# A nanobody on a bacterial serine O-acetyltransferase: questions and answers at the interface

Target, serine O-acetyltransferase from bacteria (possibly one domain of it): MGKNTVFSHKGLGVVIGHDTIIGDNCKILHNVTIGGRAGIRANPIIGDNVLIGAGAILLGDIIIGNNVKIGAGSVVVKDIPNNQVVVGNPAKPIKK

Starting binder, a nanobody (VHH): QVQLVESGGGLVQPGGSLRLSCAASGSTSGIELTGWYRQAPGEQRESVASMTRRGYIAYADSVKGRFTISRDNAKNTVALQMNSLKPEDTAVYYCHARVLEGDSFKKYWGQGTQVTVSS

This is the structural model for those sequences.
């Protein structure tokens, strides 16, 4: 767990796979799930300055870049480049 | 572009040790993550150990306390020290890197090295 990374509501409803890498200055809201996916057994790796909205689900062998914002309830199953804002199921960028 | 070459695999008895090494070459400045994956016949490929550019490390639960990932930046190598090996550790081990090229991550794999733990 990185420096200054915080969990809203003391991590209420958050489920994170053991030994998941989360970088610095992240904010993880309630009811977020971060875990493996069928196929390749690996947890997501999360960079710095990432905001993960309430109820978001991050799954699989993926990397979340720096300065990413993940909208509430989003389902993330692919790598997200730096500086992206993503929403939806499956999550997609909302800036082009 | 990045090339990854593994070495150090082999046959070892239960309880023994092996050290895997992975040499990275090419455009290595963009590497954001290096690590080791393994795949046994009929099994899913799984992450074993990962290290980020900043030195954050993760291990699979099945190897924690027995395996240690380390890096030598001067030699552009990443190593996996595997102690207290069990038959369940038998697999092909792959060096893996994720490289930020522009705004996209690219995935690179080595050819794999066989580790066999058997009496």
């Amino acid at each position: 767990m990185g420096k200054n990374t915080v969990f809203s509501h003391k991590g209420l409803g958050v489920v994170i796979g053991h030994d998941t890498i989360i970088g610095d200055n992240c904010k993880i809201l309630h009811n977020v799930t971060i875990g493996g996916r069928a196929g390749i057994r690996a947890n997501p790796i999360i960079g710095d300055n990432v905001l993960i909205g309430a109820g978001a689900i991050l799954l699989g062998d993926i990397i979340i870049g720096n300065n990413v914002k993940i909208g509430a309830g989003s389902v993330v199953v692919k790598d997200i480049p730096n500086n992206q804002v993503v929403v939806g199921n499956p999550a997609k960028p909302i800036k082009k | 572009q990045v090339q990854l070459v593994e070495s150090g695999g082999g046959l070892v008895q239960p309880g023994g040790s092996l050290r895997l090494s992975c040499a990275a070459s090419g455009s290595t400045s963009g590497i954001e993550l290096t690590g080791w994956y393994r795949q046994a016949p009929g099994e899913q490929r799984e992450s074993v150990a990962s290290m980020t550019r900043r030195g954050y490390i993760a291990y699979a639960d099945s190897v924690k306390g027995r395996f240690t990932i380390s890096r030598d930046n001067a030699k552009n190598t990443v190593a996996l020290q595997m102690n207290s090996l069990k038959p369940e550790d038998t697999a092909v081990y792959y060096c893996h890197a994720r490289v930020l090229e522009g705004d996209s991550f690219k995935k690179y794999w080595g050819q794999g090295t066989q580790v066999t733990v058997s009496s």

## The site

Serine O-acetyltransferase makes O-acetylserine, a precursor of cysteine. The nanobody sits on a group of its loops, where two kinds of surface mix. One is greasy, with the isoleucines I21, I40, I45, I63 and I80 and the proline P81. The other is acidic, with D19, D24, D48, D61 and D79.

The starting nanobody answers both. L33 in CDR1 lies against I45, T52 and A58 in CDR2 rest on I21, and F105 in CDR3 reaches I63, G65, I80 and P81. For the acids, R54 in CDR2 forms salt bridges with D24 and D48, R98 in CDR3 does so with D61 and D79, and framework K64 pairs with D19. Framework residues Y37 and Q44 to S47 line the stretch from G39 to A42.

Residues are numbered sequentially along each chain, not by an antibody scheme. The structures are models, and whether a replacement strengthens, weakens or leaves binding unchanged is computed, not measured. Each mutant is compared with the incumbent, the best design so far, which at first is the starting nanobody.

## The greasy contacts of the three CDRs

Problem: F105, in CDR3, packs its aromatic ring against the target's I63, G65, I80 and P81. What happens with F105→L, which keeps the side chain greasy but makes it smaller and removes the ring?

Solution: The mutant is less likely to bind, by the model, and the incumbent stays. L105 has no reliably predicted placement, so its new contacts can't be read. A likely reason is that leucine, without the flat ring, covers this broad greasy surface less well.

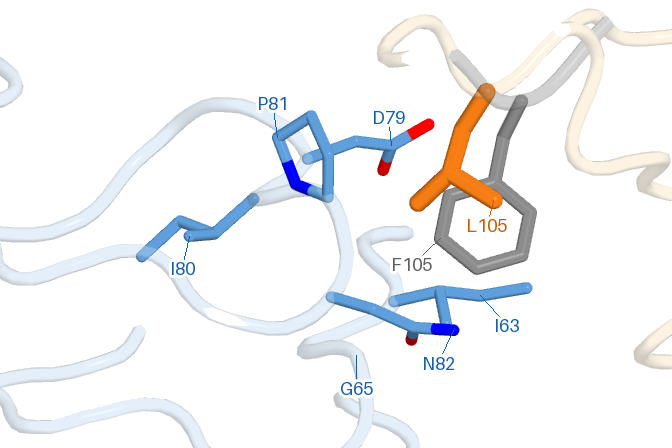
Close-up of F105→L, with the old side chain gray, the new one orange, and the target's I63, G65, D79, I80, P81 and N82 blue. These views use one predicted model apiece and draw its polar contacts as dashes; the text goes by what most predictions agree on, which may be fewer bonds.

Problem: I57, in CDR2, only grazes the target's I21. Does I57→P matter at a position with so little contact?

Solution: It does: the calculation disfavors this replacement, and the incumbent is unchanged. The model gives no trustworthy position for P57 against the target. Since I57 has little contact to lose, the cause may lie in the loop itself, because proline stiffens the chain and may disturb the shape of CDR2.

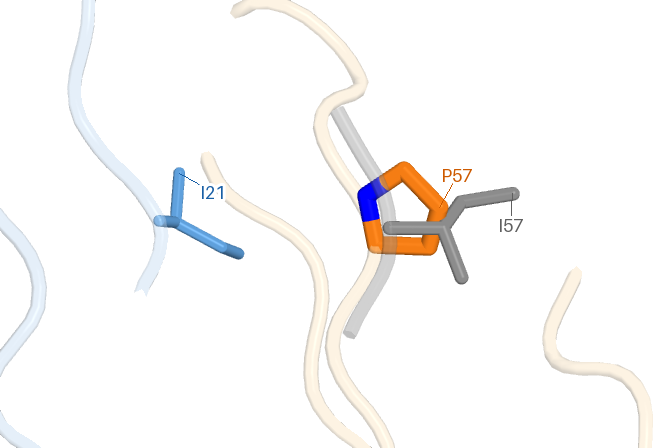
Close-up of I57→P beside the target's I21.

Problem: L33, in CDR1, packs on the target's I45. Can L33→W, a much larger aromatic side chain, make more of this greasy spot?

Solution: Predicted affinity falls, and L33 is kept. W33 still packs on I45 and also reaches I63, so the contacts alone don't explain the result. Tryptophan's bulk may cost more here than the added contact returns.

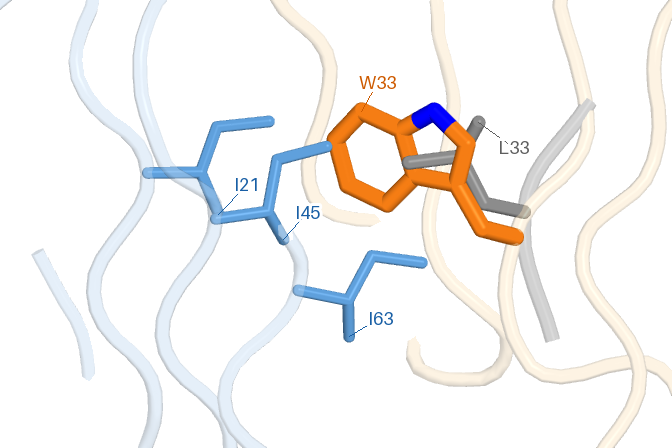
Close-up of L33→W with the target's I21, I45 and I63.

Problem: A58, in CDR2, is a small residue resting on the target's I21. How does the site take A58→D, which brings in a negative charge?

Solution: The modelled interface deteriorates badly, and the replacement is dropped. D58 has no confidently modelled contacts. The charge is the probable culprit, as an aspartate suits neither a greasy isoleucine nor a surface that already carries D19 and D24.

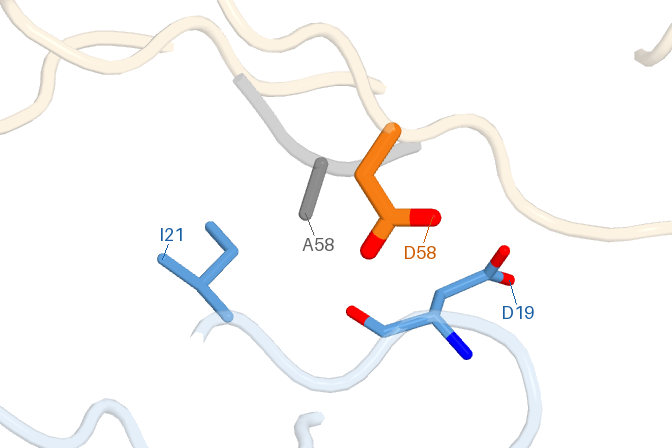
Close-up of A58→D with the target's D19 and I21.

## The tip of CDR3 and the middle of CDR2

Problem: L100, in CDR3, hardly meets the target's N82. What does L100→Y do, with its larger side chain that is both aromatic and polar?

Solution: Predicted binding is much stronger, and the mutant becomes the incumbent, so Y100 is carried forward. Y100 now packs on P81 and N82, and its side chain hydrogen-bonds to the backbone of N82. Elsewhere, the binder's own D61 no longer sits close to the target's D19, a pairing of like charges. Tyrosine probably helps because its ring can cover the proline while its hydroxyl offers a polar contact.

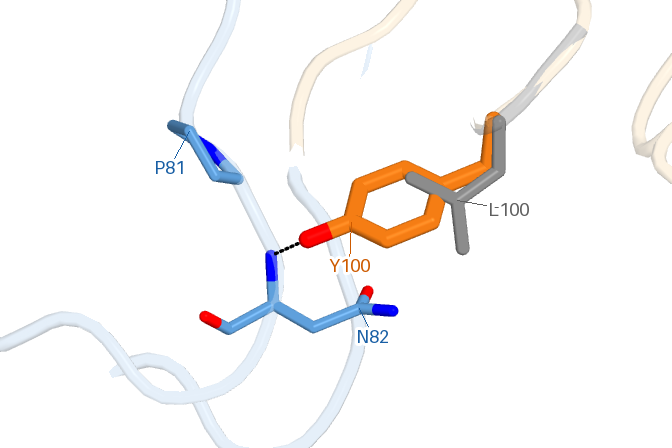
Close-up of L100→Y with the target's P81 and N82.

Problem: Y56, in CDR2, packs on the target's G2 and hydrogen-bonds to D24. What is left if Y56→G removes the side chain altogether?

Solution: Very little, and the calculation strongly disfavors the mutant. The incumbent keeps Y56. G56 just brushes I21, and framework Y37 loses its packing on the target's D61. The simplest inference is that glycine, with no side chain, leaves a gap where the tyrosine was.

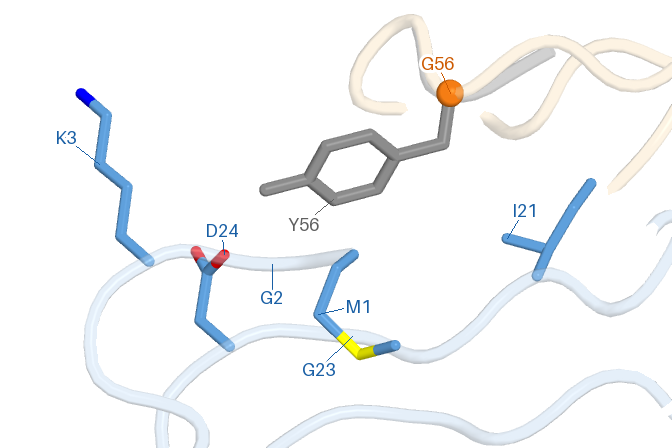
Close-up of Y56→G with the target's M1, G2, K3, I21, G23 and D24.

Problem: T52, in CDR2, packs on the target's I21. Is T52→I, a greasier side chain facing a greasy residue, an improvement?

Solution: Predicted affinity holds about level, so the replacement is not adopted. I52 packs on I21 just as T52 does. The extra greasiness seems to bring no new contact, which fits the flat result.

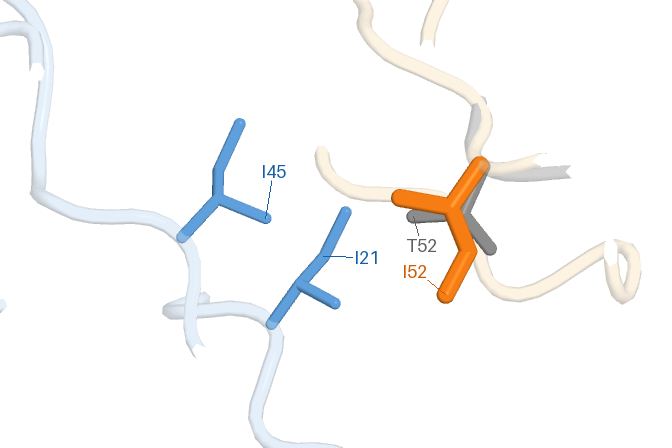
Close-up of T52→I with the target's I21 and I45.

Problem: Back at Y56, which touches G2 and hydrogen-bonds to D24, can Y56→Q do the job with a polar side chain that has no ring?

Solution: By the model the mutant is about as likely to bind as the incumbent, which stays in place. Q56 packs on I21, and its side chain hydrogen-bonds to the backbone of I22. One set of contacts appears to stand in for the other, so the ring itself doesn't look essential here.

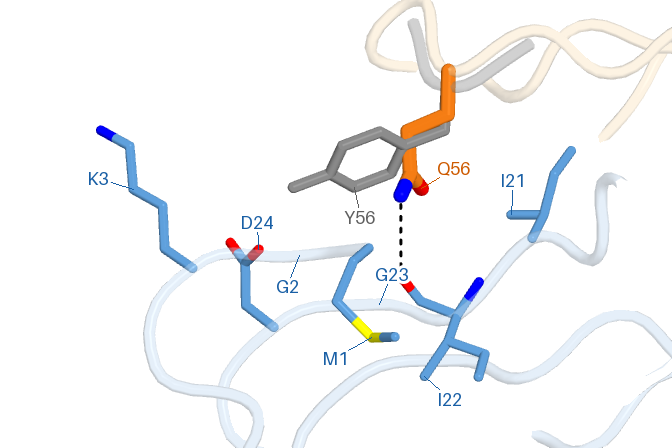
Close-up of Y56→Q with the target's M1, G2, K3, I21, I22, G23 and D24.

Problem: Y56→F keeps the ring at this position and removes only the hydroxyl. Is the ring enough to replace a tyrosine that packs on G2 and hydrogen-bonds to D24?

Solution: Not according to the calculation, where predicted binding is far weaker, and Y56 remains. F56 packs on I21 but has no hydrogen bond to D24. The framework loosens too: Y37 no longer packs on I40, R45 loses its backbone-to-backbone hydrogen bond with R41, and the binder's D61 loses its hydrogen bond to H18. The missing hydroxyl may contribute, but the contacts don't show why so small a change costs so much.

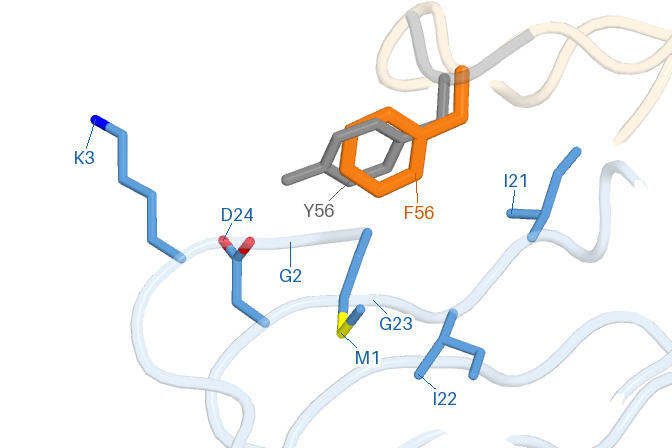
Close-up of Y56→F with the target's M1, G2, K3, I21, I22, G23 and D24.

## The acidic patch and its neighbor N82

Problem: K107, in CDR3, is positively charged but scarcely touches the target's D61 and D79. Does K107→R, which keeps the charge on a larger head group, change anything?

Solution: The mutant is more likely to bind, by the model, and is the new incumbent, so R107 joins Y100. R107 forms salt bridges with the target's D61 and D79, and its side chain hydrogen-bonds to the backbone of D61. Its neighbor R98 gives up its own hydrogen bond to that backbone and its salt bridge with D79, so part of this is a handover. Arginine's broader charged group probably engages the two acids better than lysine's.

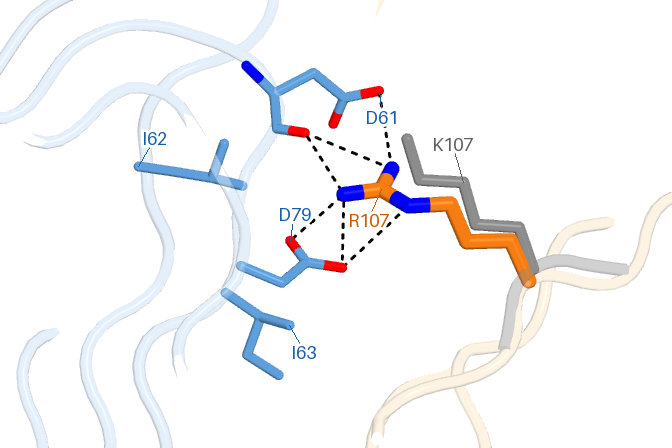
Close-up of K107→R with the target's D61, I62, I63 and D79.

Problem: Y100 packs on the target's P81 and N82 and hydrogen-bonds to the backbone of N82. Can Y100→E hold the spot with a smaller, negatively charged side chain?

Solution: The modelled interface is much poorer, and the incumbent keeps Y100. E100 packs on N82 and hydrogen-bonds to it, but its packing on P81 is gone. Y56 gains contact with G23 and F105 with I80, while the backbone of Y59 loses its hydrogen bond to D19 and the binder's D61 again sits close to D19. The likely reason is the lost ring, made worse by a negative charge on an acidic surface.

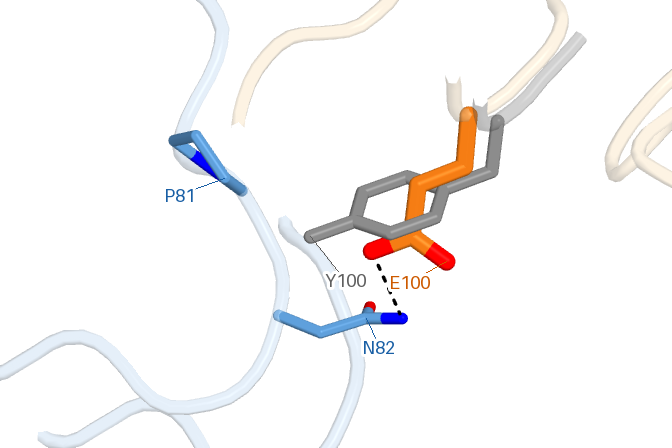
Close-up of Y100→E with the target's P81 and N82.

Problem: R54, in CDR2, forms salt bridges with the target's D24 and D48. Can R54→Y trade that charge for an aromatic ring?

Solution: The replacement is disfavored by the calculation, and R54 stays. Y54 makes only slight contact with D48, and Y37 loses its packing on I40. An uncharged tyrosine cannot form salt bridges with the two acids, which is probably what the mutant misses.

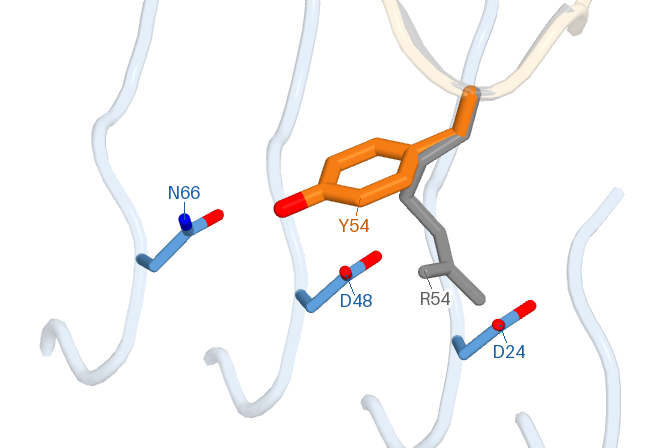
Close-up of R54→Y with the target's D24, D48 and N66.

Problem: At position 100, where tyrosine covers P81 and N82 and bonds to the backbone of N82, is the small, polar, uncharged side chain of Y100→T sufficient?

Solution: Predicted affinity falls steeply, and Y100 is retained. T100 is barely in contact with N82. F105 gains packing on I80, but Y37 lets go of I40, the R45 to R41 backbone bond and the Y59 backbone bond to D19 disappear, and the binder's D61 lies near D19 once more. Threonine is probably too small to cover this surface.

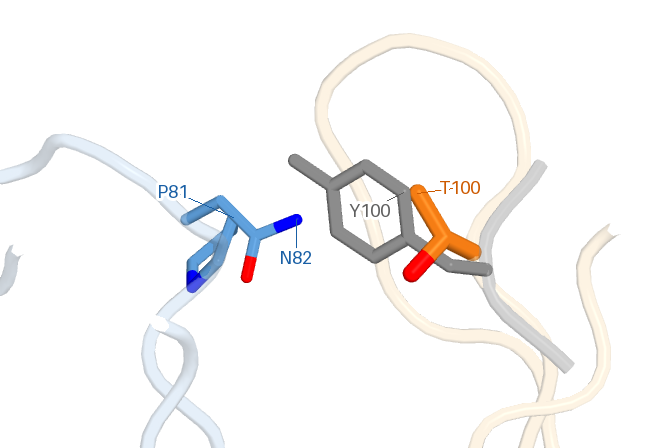
Close-up of Y100→T with the target's P81 and N82.

## CDR2 and the base of CDR3, revisited

Problem: In the incumbent, A58 packs on the target's D19 and I21. Does A58→V, slightly larger and still uncharged, fill the spot better?

Solution: Predicted binding is far weaker, so the alanine stays. V58 packs on the same D19 and I21, and the visible losses are elsewhere: Y37 from I40, Y56 from G2, and Q44's hydrogen bond to the backbone of G39. F105 gains I80, and the binder's D61 comes close to D19. Valine's extra size may push CDR2 out of its best fit.

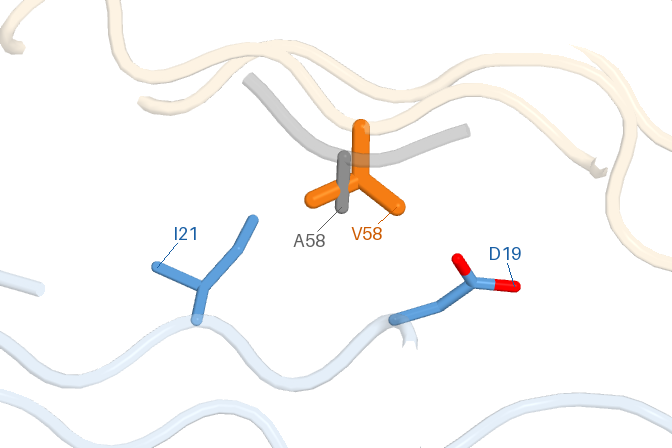
Close-up of A58→V with the target's D19 and I21.

Problem: Y56 packs on G2 and D24 and hydrogen-bonds to D24. With acids so near, is the positive charge of Y56→R worth having?

Solution: The calculation sees no real difference, and the incumbent stands. R56 packs on I21 and G23 and forms salt bridges with D24 and D48. L33 also gains I63, but Q44 loses its hydrogen bond to G39, R98 exchanges its salt bridge with the target's D61 for one with D79, and R107 loses its own with D79. The new charge pairs seem to be offset by losses elsewhere.

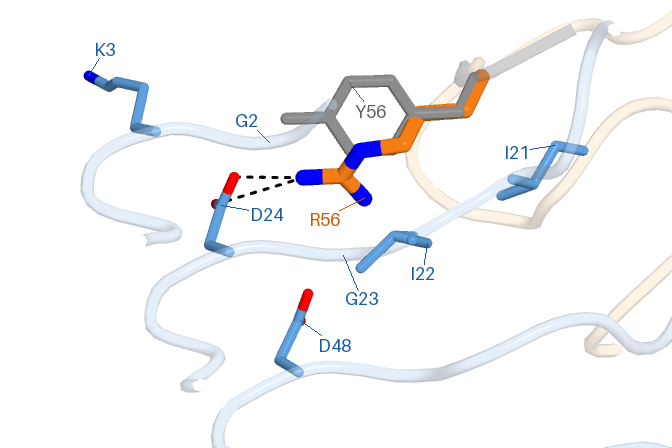
Close-up of Y56→R with the target's G2, K3, I21, I22, G23, D24 and D48.

Problem: Y56→M puts a flexible, greasy side chain where the tyrosine packs on G2 and D24 and hydrogen-bonds to D24. Can it do without the polar contact?

Solution: Apparently so, as predicted binding is much the same, though with no gain the incumbent keeps Y56. M56 packs on M1 and I21. Greasy contact may make up for the lost hydrogen bond, yet the contacts don't explain why methionine holds level where phenylalanine falls far behind.

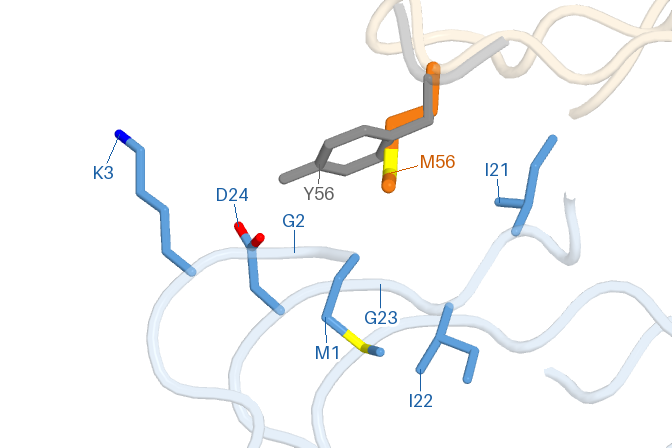
Close-up of Y56→M with the target's M1, G2, K3, I21, I22, G23 and D24.

Problem: F105 packs on I63, G65 and P81 in the incumbent. Does F105→Y, the same ring with a hydroxyl added, suit the site?

Solution: The mutant is less likely to bind, by the model, and F105 is kept. Y105 still packs on I63 and G65 but loses P81, while Q44 loses its hydrogen bond to the backbone of G39 and R98 its packing on I63. The added polar group is probably unwelcome in this greasy pocket of contacts.

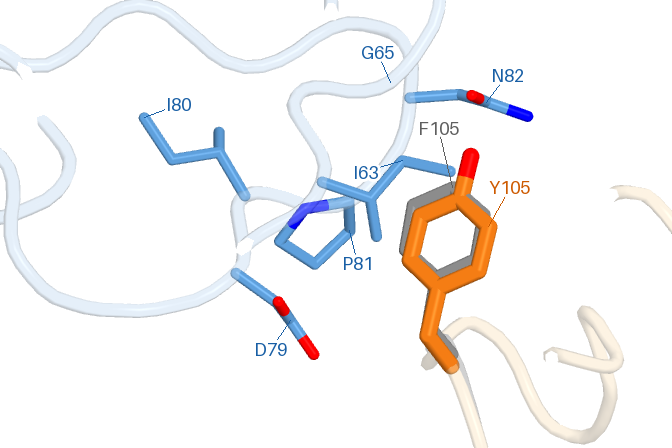
Close-up of F105→Y with the target's I63, G65, D79, I80, P81 and N82.

## The best design

The best design carries two replacements, L100→Y and K107→R, and its predicted binding is much stronger than that of the starting nanobody: QVQLVESGGGLVQPGGSLRLSCAASGSTSGIELTGWYRQAPGEQRESVASMTRRGYIAYADSVKGRFTISRDNAKNTVALQMNSLKPEDTAVYYCHARVYEGDSFKRYWGQGTQVTVSS

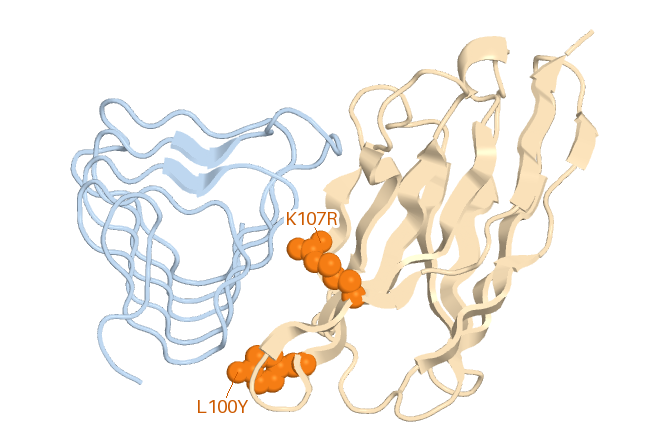
The whole final complex, with the target pale blue, the binder pale orange, and the side chains that differ from the start shown as orange spheres.

## What this target wants from a binder

The predictions favor a binder that covers the greasy surface with well-fitted side chains and meets the acids with positive charge.

In CDR3, position 100 favors tyrosine over P81 and N82; leucine, glutamate and threonine all fare much worse there. Position 105 favors phenylalanine against I63, G65 and P81, since both a smaller greasy residue and a more polar ring lose ground. Position 107 favors arginine over lysine beside the target's D61 and D79.

In CDR2, position 54 favors arginine, facing D24 and D48, over tyrosine. Position 58 favors alanine, as both a charged and a slightly larger residue cost a great deal. Position 56 is more tolerant: tyrosine, glutamine, arginine and methionine come out about equal, while glycine and phenylalanine fall far behind, a pattern no single property explains. Position 52 takes threonine or isoleucine equally well, and proline at 57 is best avoided. In CDR1, leucine at 33 is preferred to tryptophan.

The broader cautions are to avoid adding negative charge to this acidic surface, and not to assume that a bigger side chain or an extra contact means a better fit. R98, K64 and the framework residues facing G39 to A42 also make contacts throughout the site, but no replacement was tried there, so their importance remains an inference from the model.